Researcher: The target is a bacterial nucleotidyltransferase-like protein: MPAHELTSLDLAPRHLQLVLNLLCQHTPHAEVWAYGSRVSGGAQECSDLDLVLRLPGALDQPVTGAAALTLALQESLLPISVDIHQWAQLPESFRRNIDAAHIVLQTGQPAPG

The starting design is a 91-residue minibinder: NSNYEIEILILDDDNFGLRIKMPNGKAIIKIIVAKYKDKYDIKIIGADGSKISFERDAKEDGYKWLEEIKEKIKELPEEVQEEVIKKLASQ

Predicted starting complex, target first:
Amino acid sequence: MPAHELTSLDLAPRHLQLVLNLLCQHTPHAEVWAYGSRVSGGAQECSDLDLVLRLPGALDQPVTGAAALTLALQESLLPISVDIHQWAQLPESFRRNIDAAHIVLQTGQPAPG
Amino acid sequence: NSNYEIEILILDDDNFGLRIKMPNGKAIIKIIVAKYKDKYDIKIIGADGSKISFERDAKEDGYKWLEEIKEKIKELPEEVQEEVIKKLASQ
């Protein structure tokens, strides 16, 4: 399936807002997709939130700031685990599965160059 | 003798837990507990990003989920361990 509306993500609004704030703060230039069970269904309350970071103009390059983002999510009061992956480092079959069913959380600011 | 911070995570109906911040700020341990039906699903996340996950049946296992958490945090001072367990038990 193509990308879904943000409101279809299985995540409480206050937790989603915290995640969105940290994405913007630490990886503002990244396009960020949510995938996995919170998008495709079958999530339980204890399920991880699976995110992938992308640079649309340079999909083979990892996103700078991902380590800081991961630390900030851990230091937050968020009561779920968030798994951060780099699109540039994923196998092709995994990329196809994510592309088939995801929600765009952040489109990304233009890269500085 | 220490400036430990233990904070309750942003709660919802089915998730609760604690963030434990050690003196001088950098060692963060997060304990996340999800309740659903008759089960507890527990994640303990260390400062290095390590994760320990386990599940306990609340009906069958009683308080074993708290006992196991205490074992996993034994490296913390005993006062901190006791406060963590007390706060989790009050949830």

How does it sit?

Modeller: All structures and outcomes here are computed predictions, and real binding may differ. The binder's strands and loops lie against target residues 73 to 81, with binder L9, I10 and I32 meeting the nonpolar patch of target L77, P79 and I80. Other contacts reach target R14, H15, D83 and the loop from Q44 to D48.

Researcher: Is the binder's K30L variant a weaker or stronger partner?

Modeller: Much weaker, the prediction suggests. Binder K30, on the third strand, hydrogen-bonds to the backbone of target L73, Q74, S76 and L78. Leucine's side chain cannot make those bonds, which may be why the variant has no reliable placement.

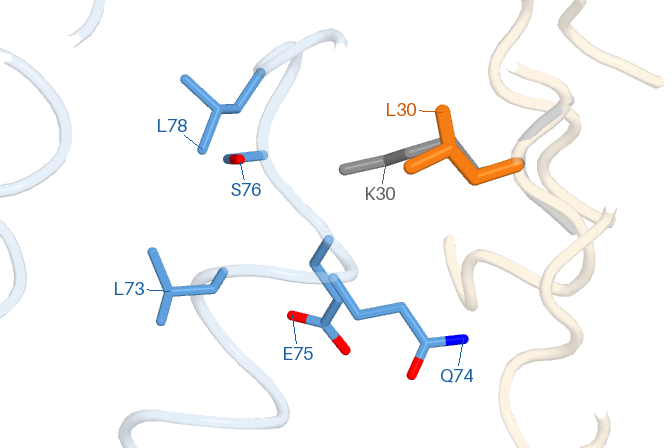
K30L overlaid on the earlier pose near target L73, Q74, S76 and L78, with the old side chain gray, the new one orange and target residues blue. Throughout, dashed lines are the polar contacts of just the one model drawn; the text counts only contacts that most of the models share.

Researcher: Would L9Y/L11A outcompete the starting design?

Modeller: No, it is predicted to lose. Binder loop residue L9 rests on target L77 and P79, while binder L11 has a backbone hydrogen bond to target R14. Tyrosine may fit the patch poorly, but the new pose is uncertain and either swap could be responsible.

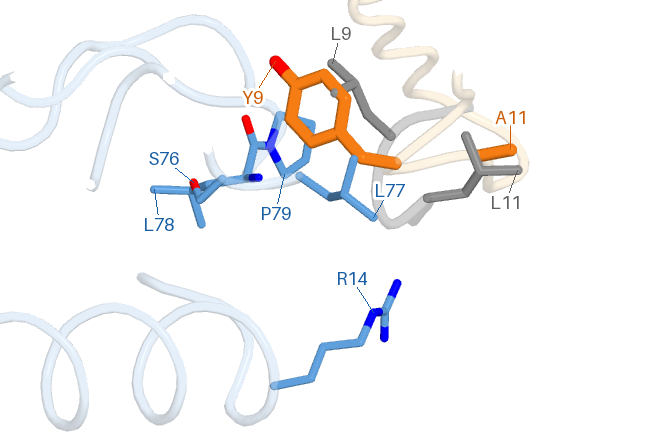
L9Y/L11A overlaid on the earlier pose near target R14, L77 and P79.

Researcher: Is D14H/R19Y likely to harm binding?

Modeller: Yes, it is expected to be very harmful. Binder D14 sits against the like-charged target E45, and binder R19 bonds to target E75's backbone while leaning on L77. Removing a repulsion should help, so the bulky tyrosine is a suspect, though there is no dependable pose to check.

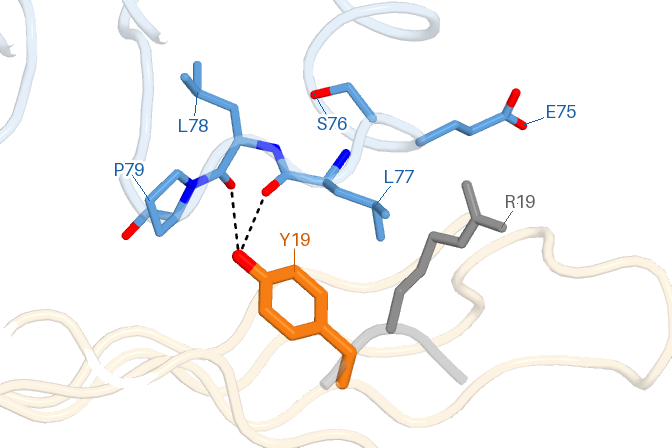
R19Y with target E75 through P79.

Researcher: Before I put I8D/N15L on the order sheet, does it hurt binding?

Modeller: No, it is predicted to help, and it becomes the working design. On the binder's second strand, N15 bonded to target E45's backbone and touched P79; leucine instead lies against E45. Binder position 8 only grazes target L77 either way. These contacts don't explain the gain.

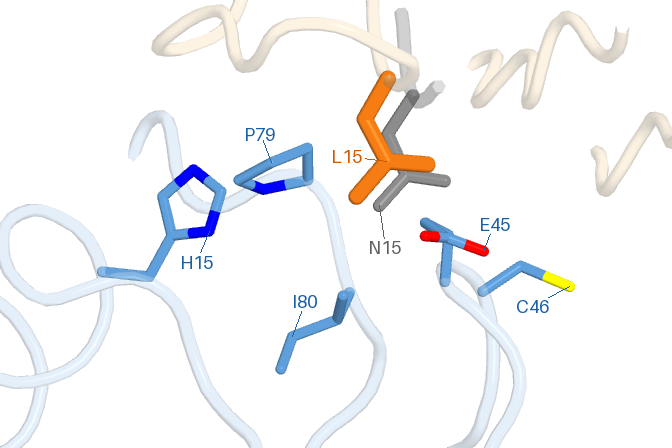
N15L with target E45, C46 and P79.

Researcher: Give a verdict on K30N/I45T: tighter, looser or the same?

Modeller: Far looser, as modelled, with no trustworthy pose. Binder I45 only brushed target S81, so the likelier loss is binder K30's backbone bonding. Asparagine is polar but probably too short to replace it.

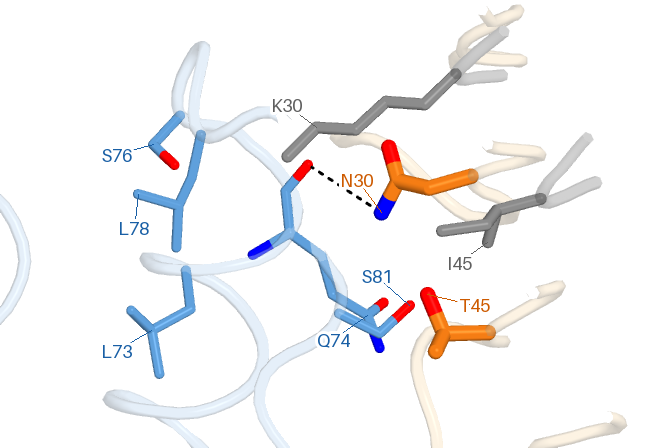
K30N/I45T with target L73, Q74, S76, L78 and S81.

Researcher: Is L15Y/K30V an upgrade over the working design?

Modeller: No, it is a large predicted downgrade, and the binder's placement is unresolved. Tyrosine replaces the leucine against target E45, and valine cannot supply lysine's hydrogen bonds. Given K30L, losing that lysine could be enough.

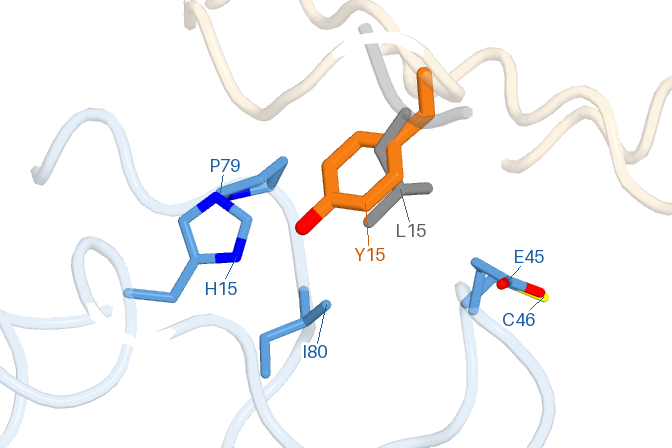
L15Y overlaid on the earlier pose near target E45 and P79.

Researcher: Is the D14K/R19L variant a weaker or stronger partner?

Modeller: Stronger, by prediction, so it becomes the working design. Binder K14 still touches target E45, now with a complementary charge. Binder L19 gives up arginine's bond to target E75 but stays against L77, and binder Y36 gains a bond to target E45's backbone. Charge relief plausibly contributes, though neither swap is isolated.

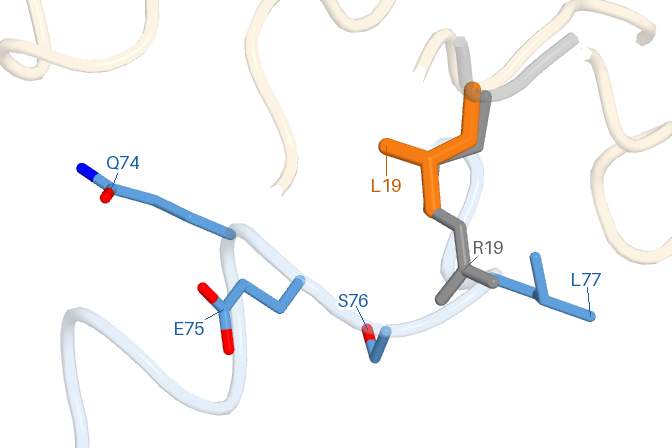
R19L with target E75 and L77.

Researcher: Would L9V/I10E outcompete the working design?

Modeller: No, it is expected to lose badly. The shorter binder V9 keeps target P79 but loses L77. Binder E10 retains the backbone pairing with target L77, yet trades contact with R14 for P79, putting a charge on a nonpolar patch, which is probably costly. Binder Y36's bond also goes.

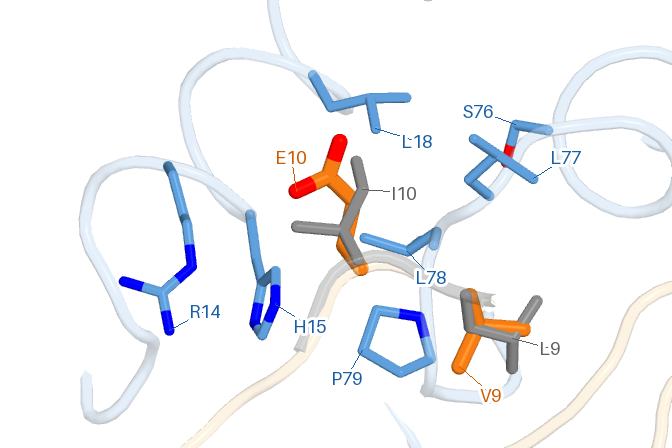
L9V/I10E with target R14, H15, L77 and P79.

Researcher: Is A27Y/K51N likely to be harmful?

Modeller: Yes, harm is predicted. Binder K51, on the fifth strand, forms salt bridges with target D48 and D83 and a hydrogen bond with S81; neutral asparagine merely skims S81. Binder position 27 leaves target E75, which binder L19 picks up, and Y36's bond disappears. The lost salt bridges seem the likeliest cause.

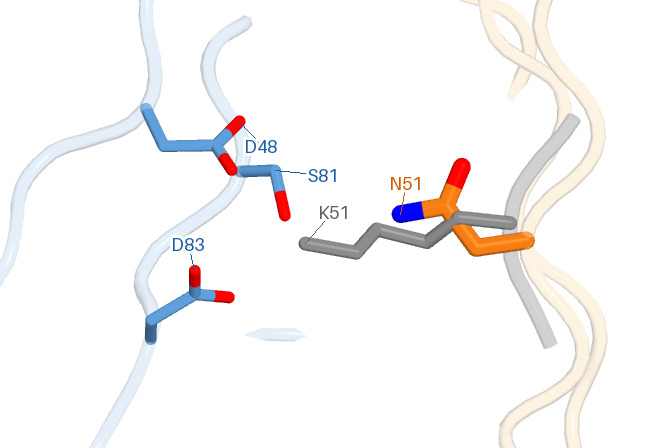
K51N with target D48, S81 and D83.

Researcher: Before I order I28A, does it hurt binding?

Modeller: No, it helps in the prediction and joins the working design. Binder I28 had no stable contact in the previous working design, whereas A28 makes backbone hydrogen bonds to target Q74 and E75. Binder L19 also reaches E75. The smaller side chain probably lets this loop settle closer.

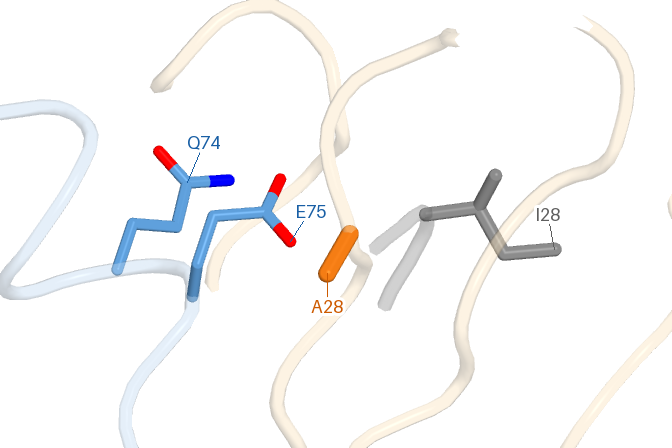
I28A with target Q74 and E75.

Researcher: Your verdict on L15F/D41L: tighter, looser or the same?

Modeller: Much looser, as computed. Binder F15 adds target H15 to its contacts with E45 and P79, and binder position 41 stays on target C46. However, binder D12 leaves target H15, and the bonds from binder A28 and Y36 to target E75 and E45, respectively, vanish. The ring may crowd its neighbours.

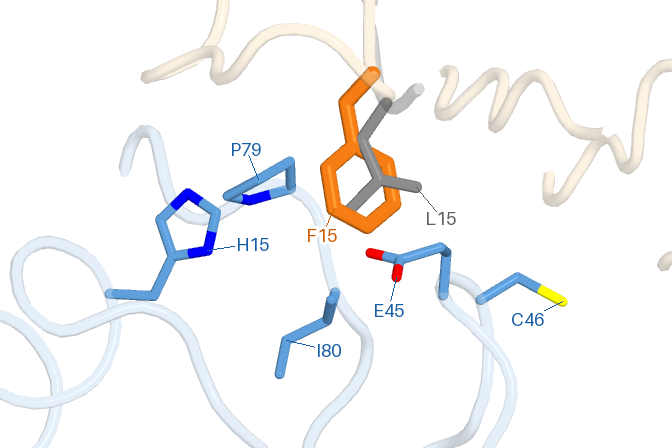
L15F with target H15, E45 and P79.

Researcher: Is A27K/A34K an upgrade?

Modeller: No, a steep downgrade is expected. Both alanines hardly reached the target, while binder K27 meets target L71 and binder K34 meets target E45 and C46. Those same A28 and Y36 bonds break, and binder D41 leaves target C46. The long side chains may displace more useful contacts.

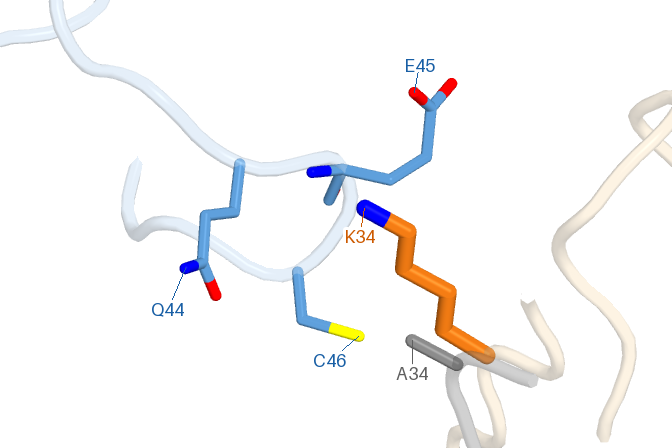
A34K with target Q44, E45 and C46.

Researcher: Does L15R/K51T make a weaker or stronger partner?

Modeller: A far weaker one, as modelled. Binder R15 gains a salt bridge and a hydrogen bond with target E45, but approaches the positive target R38. Binder T51 loses lysine's links to target D48, S81 and D83, and the same A28 and Y36 bonds go. The new salt bridge apparently cannot compensate.

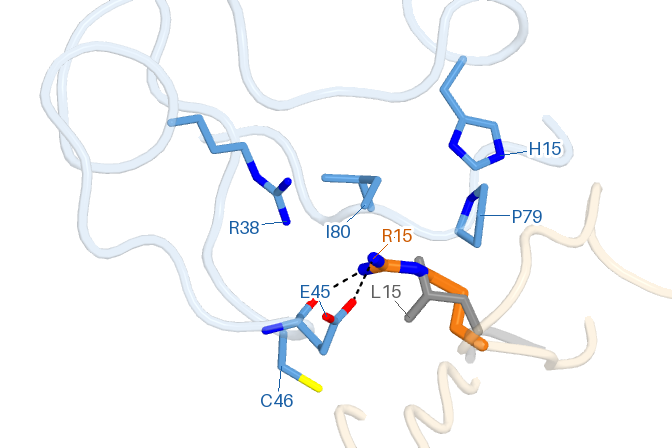
L15R with target R38, E45, P79 and I80.

Researcher: Would A28I/D41L outcompete the working design?

Modeller: No, the prediction has it losing. Restoring binder I28 removes the backbone bonds to target Q74 and E75, consistent with that loop preferring alanine. Binder L41 slips off target C46 and scarcely reaches Q44, and binder Y36's bond is lost, so the blame may be shared.

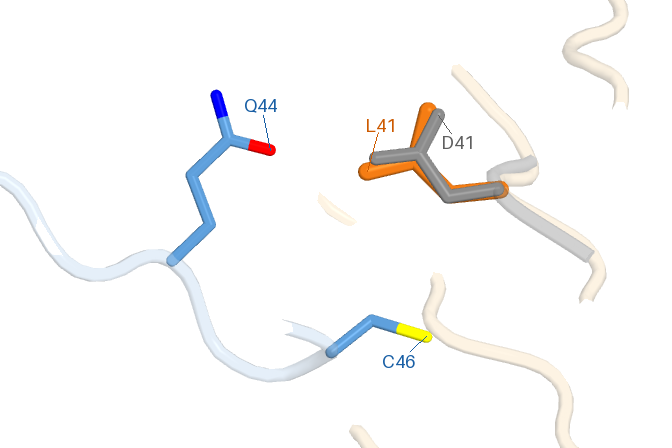
D41L with target Q44 and C46.

Researcher: Is L11K/G46Y likely to harm binding?

Modeller: No, a large benefit is predicted, making this the working design. Binder K11 keeps the backbone bond to target R14. On the fourth strand, the backbone bond to target Q74 passes from binder G46 to I45, while Y46 only grazes Q74. Replacing glycine may steady the strand, and lysine may suit an exposed loop, but the contacts alone don't explain so large a gain.

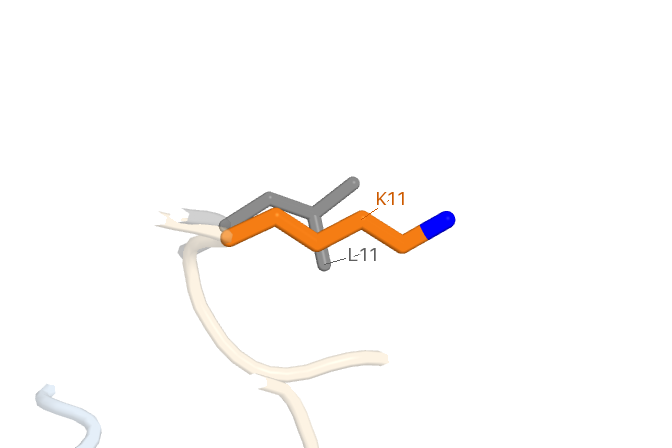
L11K, with no target residue near enough to draw.

Researcher: Before L19A/K51Y goes on the order sheet, does it hurt?

Modeller: Yes, predicted binding suffers greatly. Binder A19 loses target E75 and hardly reaches L77, while binder Y51 gives up target D48, S81 and D83. Binder K21 and K43 find new hydrogen bonds, but K43 loses its bond to target C46 and binder I45 its bond to target Q74. Lost packing and lost charge pairing probably both matter.

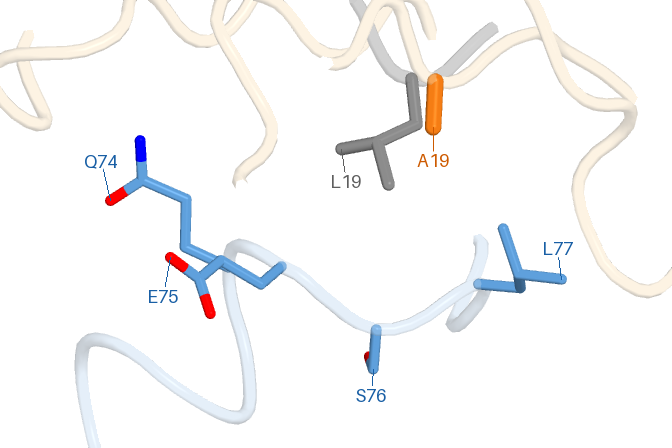
L19A with target E75 and L77.

Researcher: Which design comes out best overall?

Modeller: The one carrying I8D/L11K/D14K/N15L/R19L/I28A/G46Y, which has a confidently modelled interface and is predicted to bind far better than the start: NSNYEIEDLIKDDKLFGLLIKMPNGKAAIKIIVAKYKDKYDIKIIYADGSKISFERDAKEDGYKWLEEIKEKIKELPEEVQEEVIKKLASQ

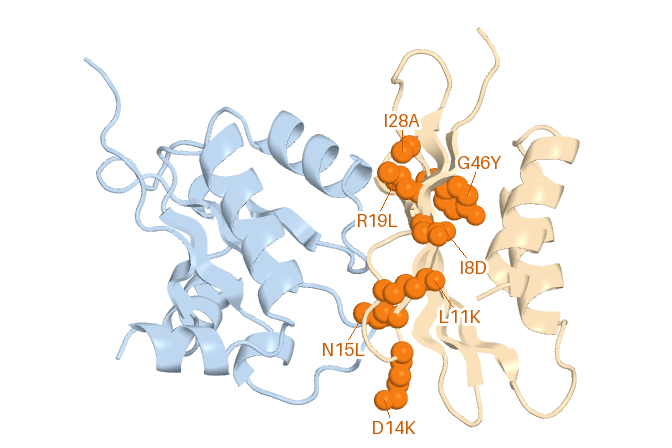
The final complex, with the target pale blue, the binder pale orange and side chains that differ from the start as orange spheres.

Researcher: What does this target want from a binder?

Modeller: The predictions favor lysine at binder position 30, bonding to the target backbone from L73 to L78, and alanine at binder position 28. Single swaps support both.

The rest comes from paired swaps and is less certain. The favored binder keeps K51 against target D48 and D83, and nonpolar L9, I10 and L19 around target L77. It places K14 and L15 beside target E45, and carries K11 and Y46 together.

Designs fare worse when they replace binder K30 or K51, put a charge at 10, use an aromatic ring or arginine at 15, or enlarge the alanines at 27, 28 and 34. Added contacts tend not to pay when existing backbone hydrogen bonds are lost along the way.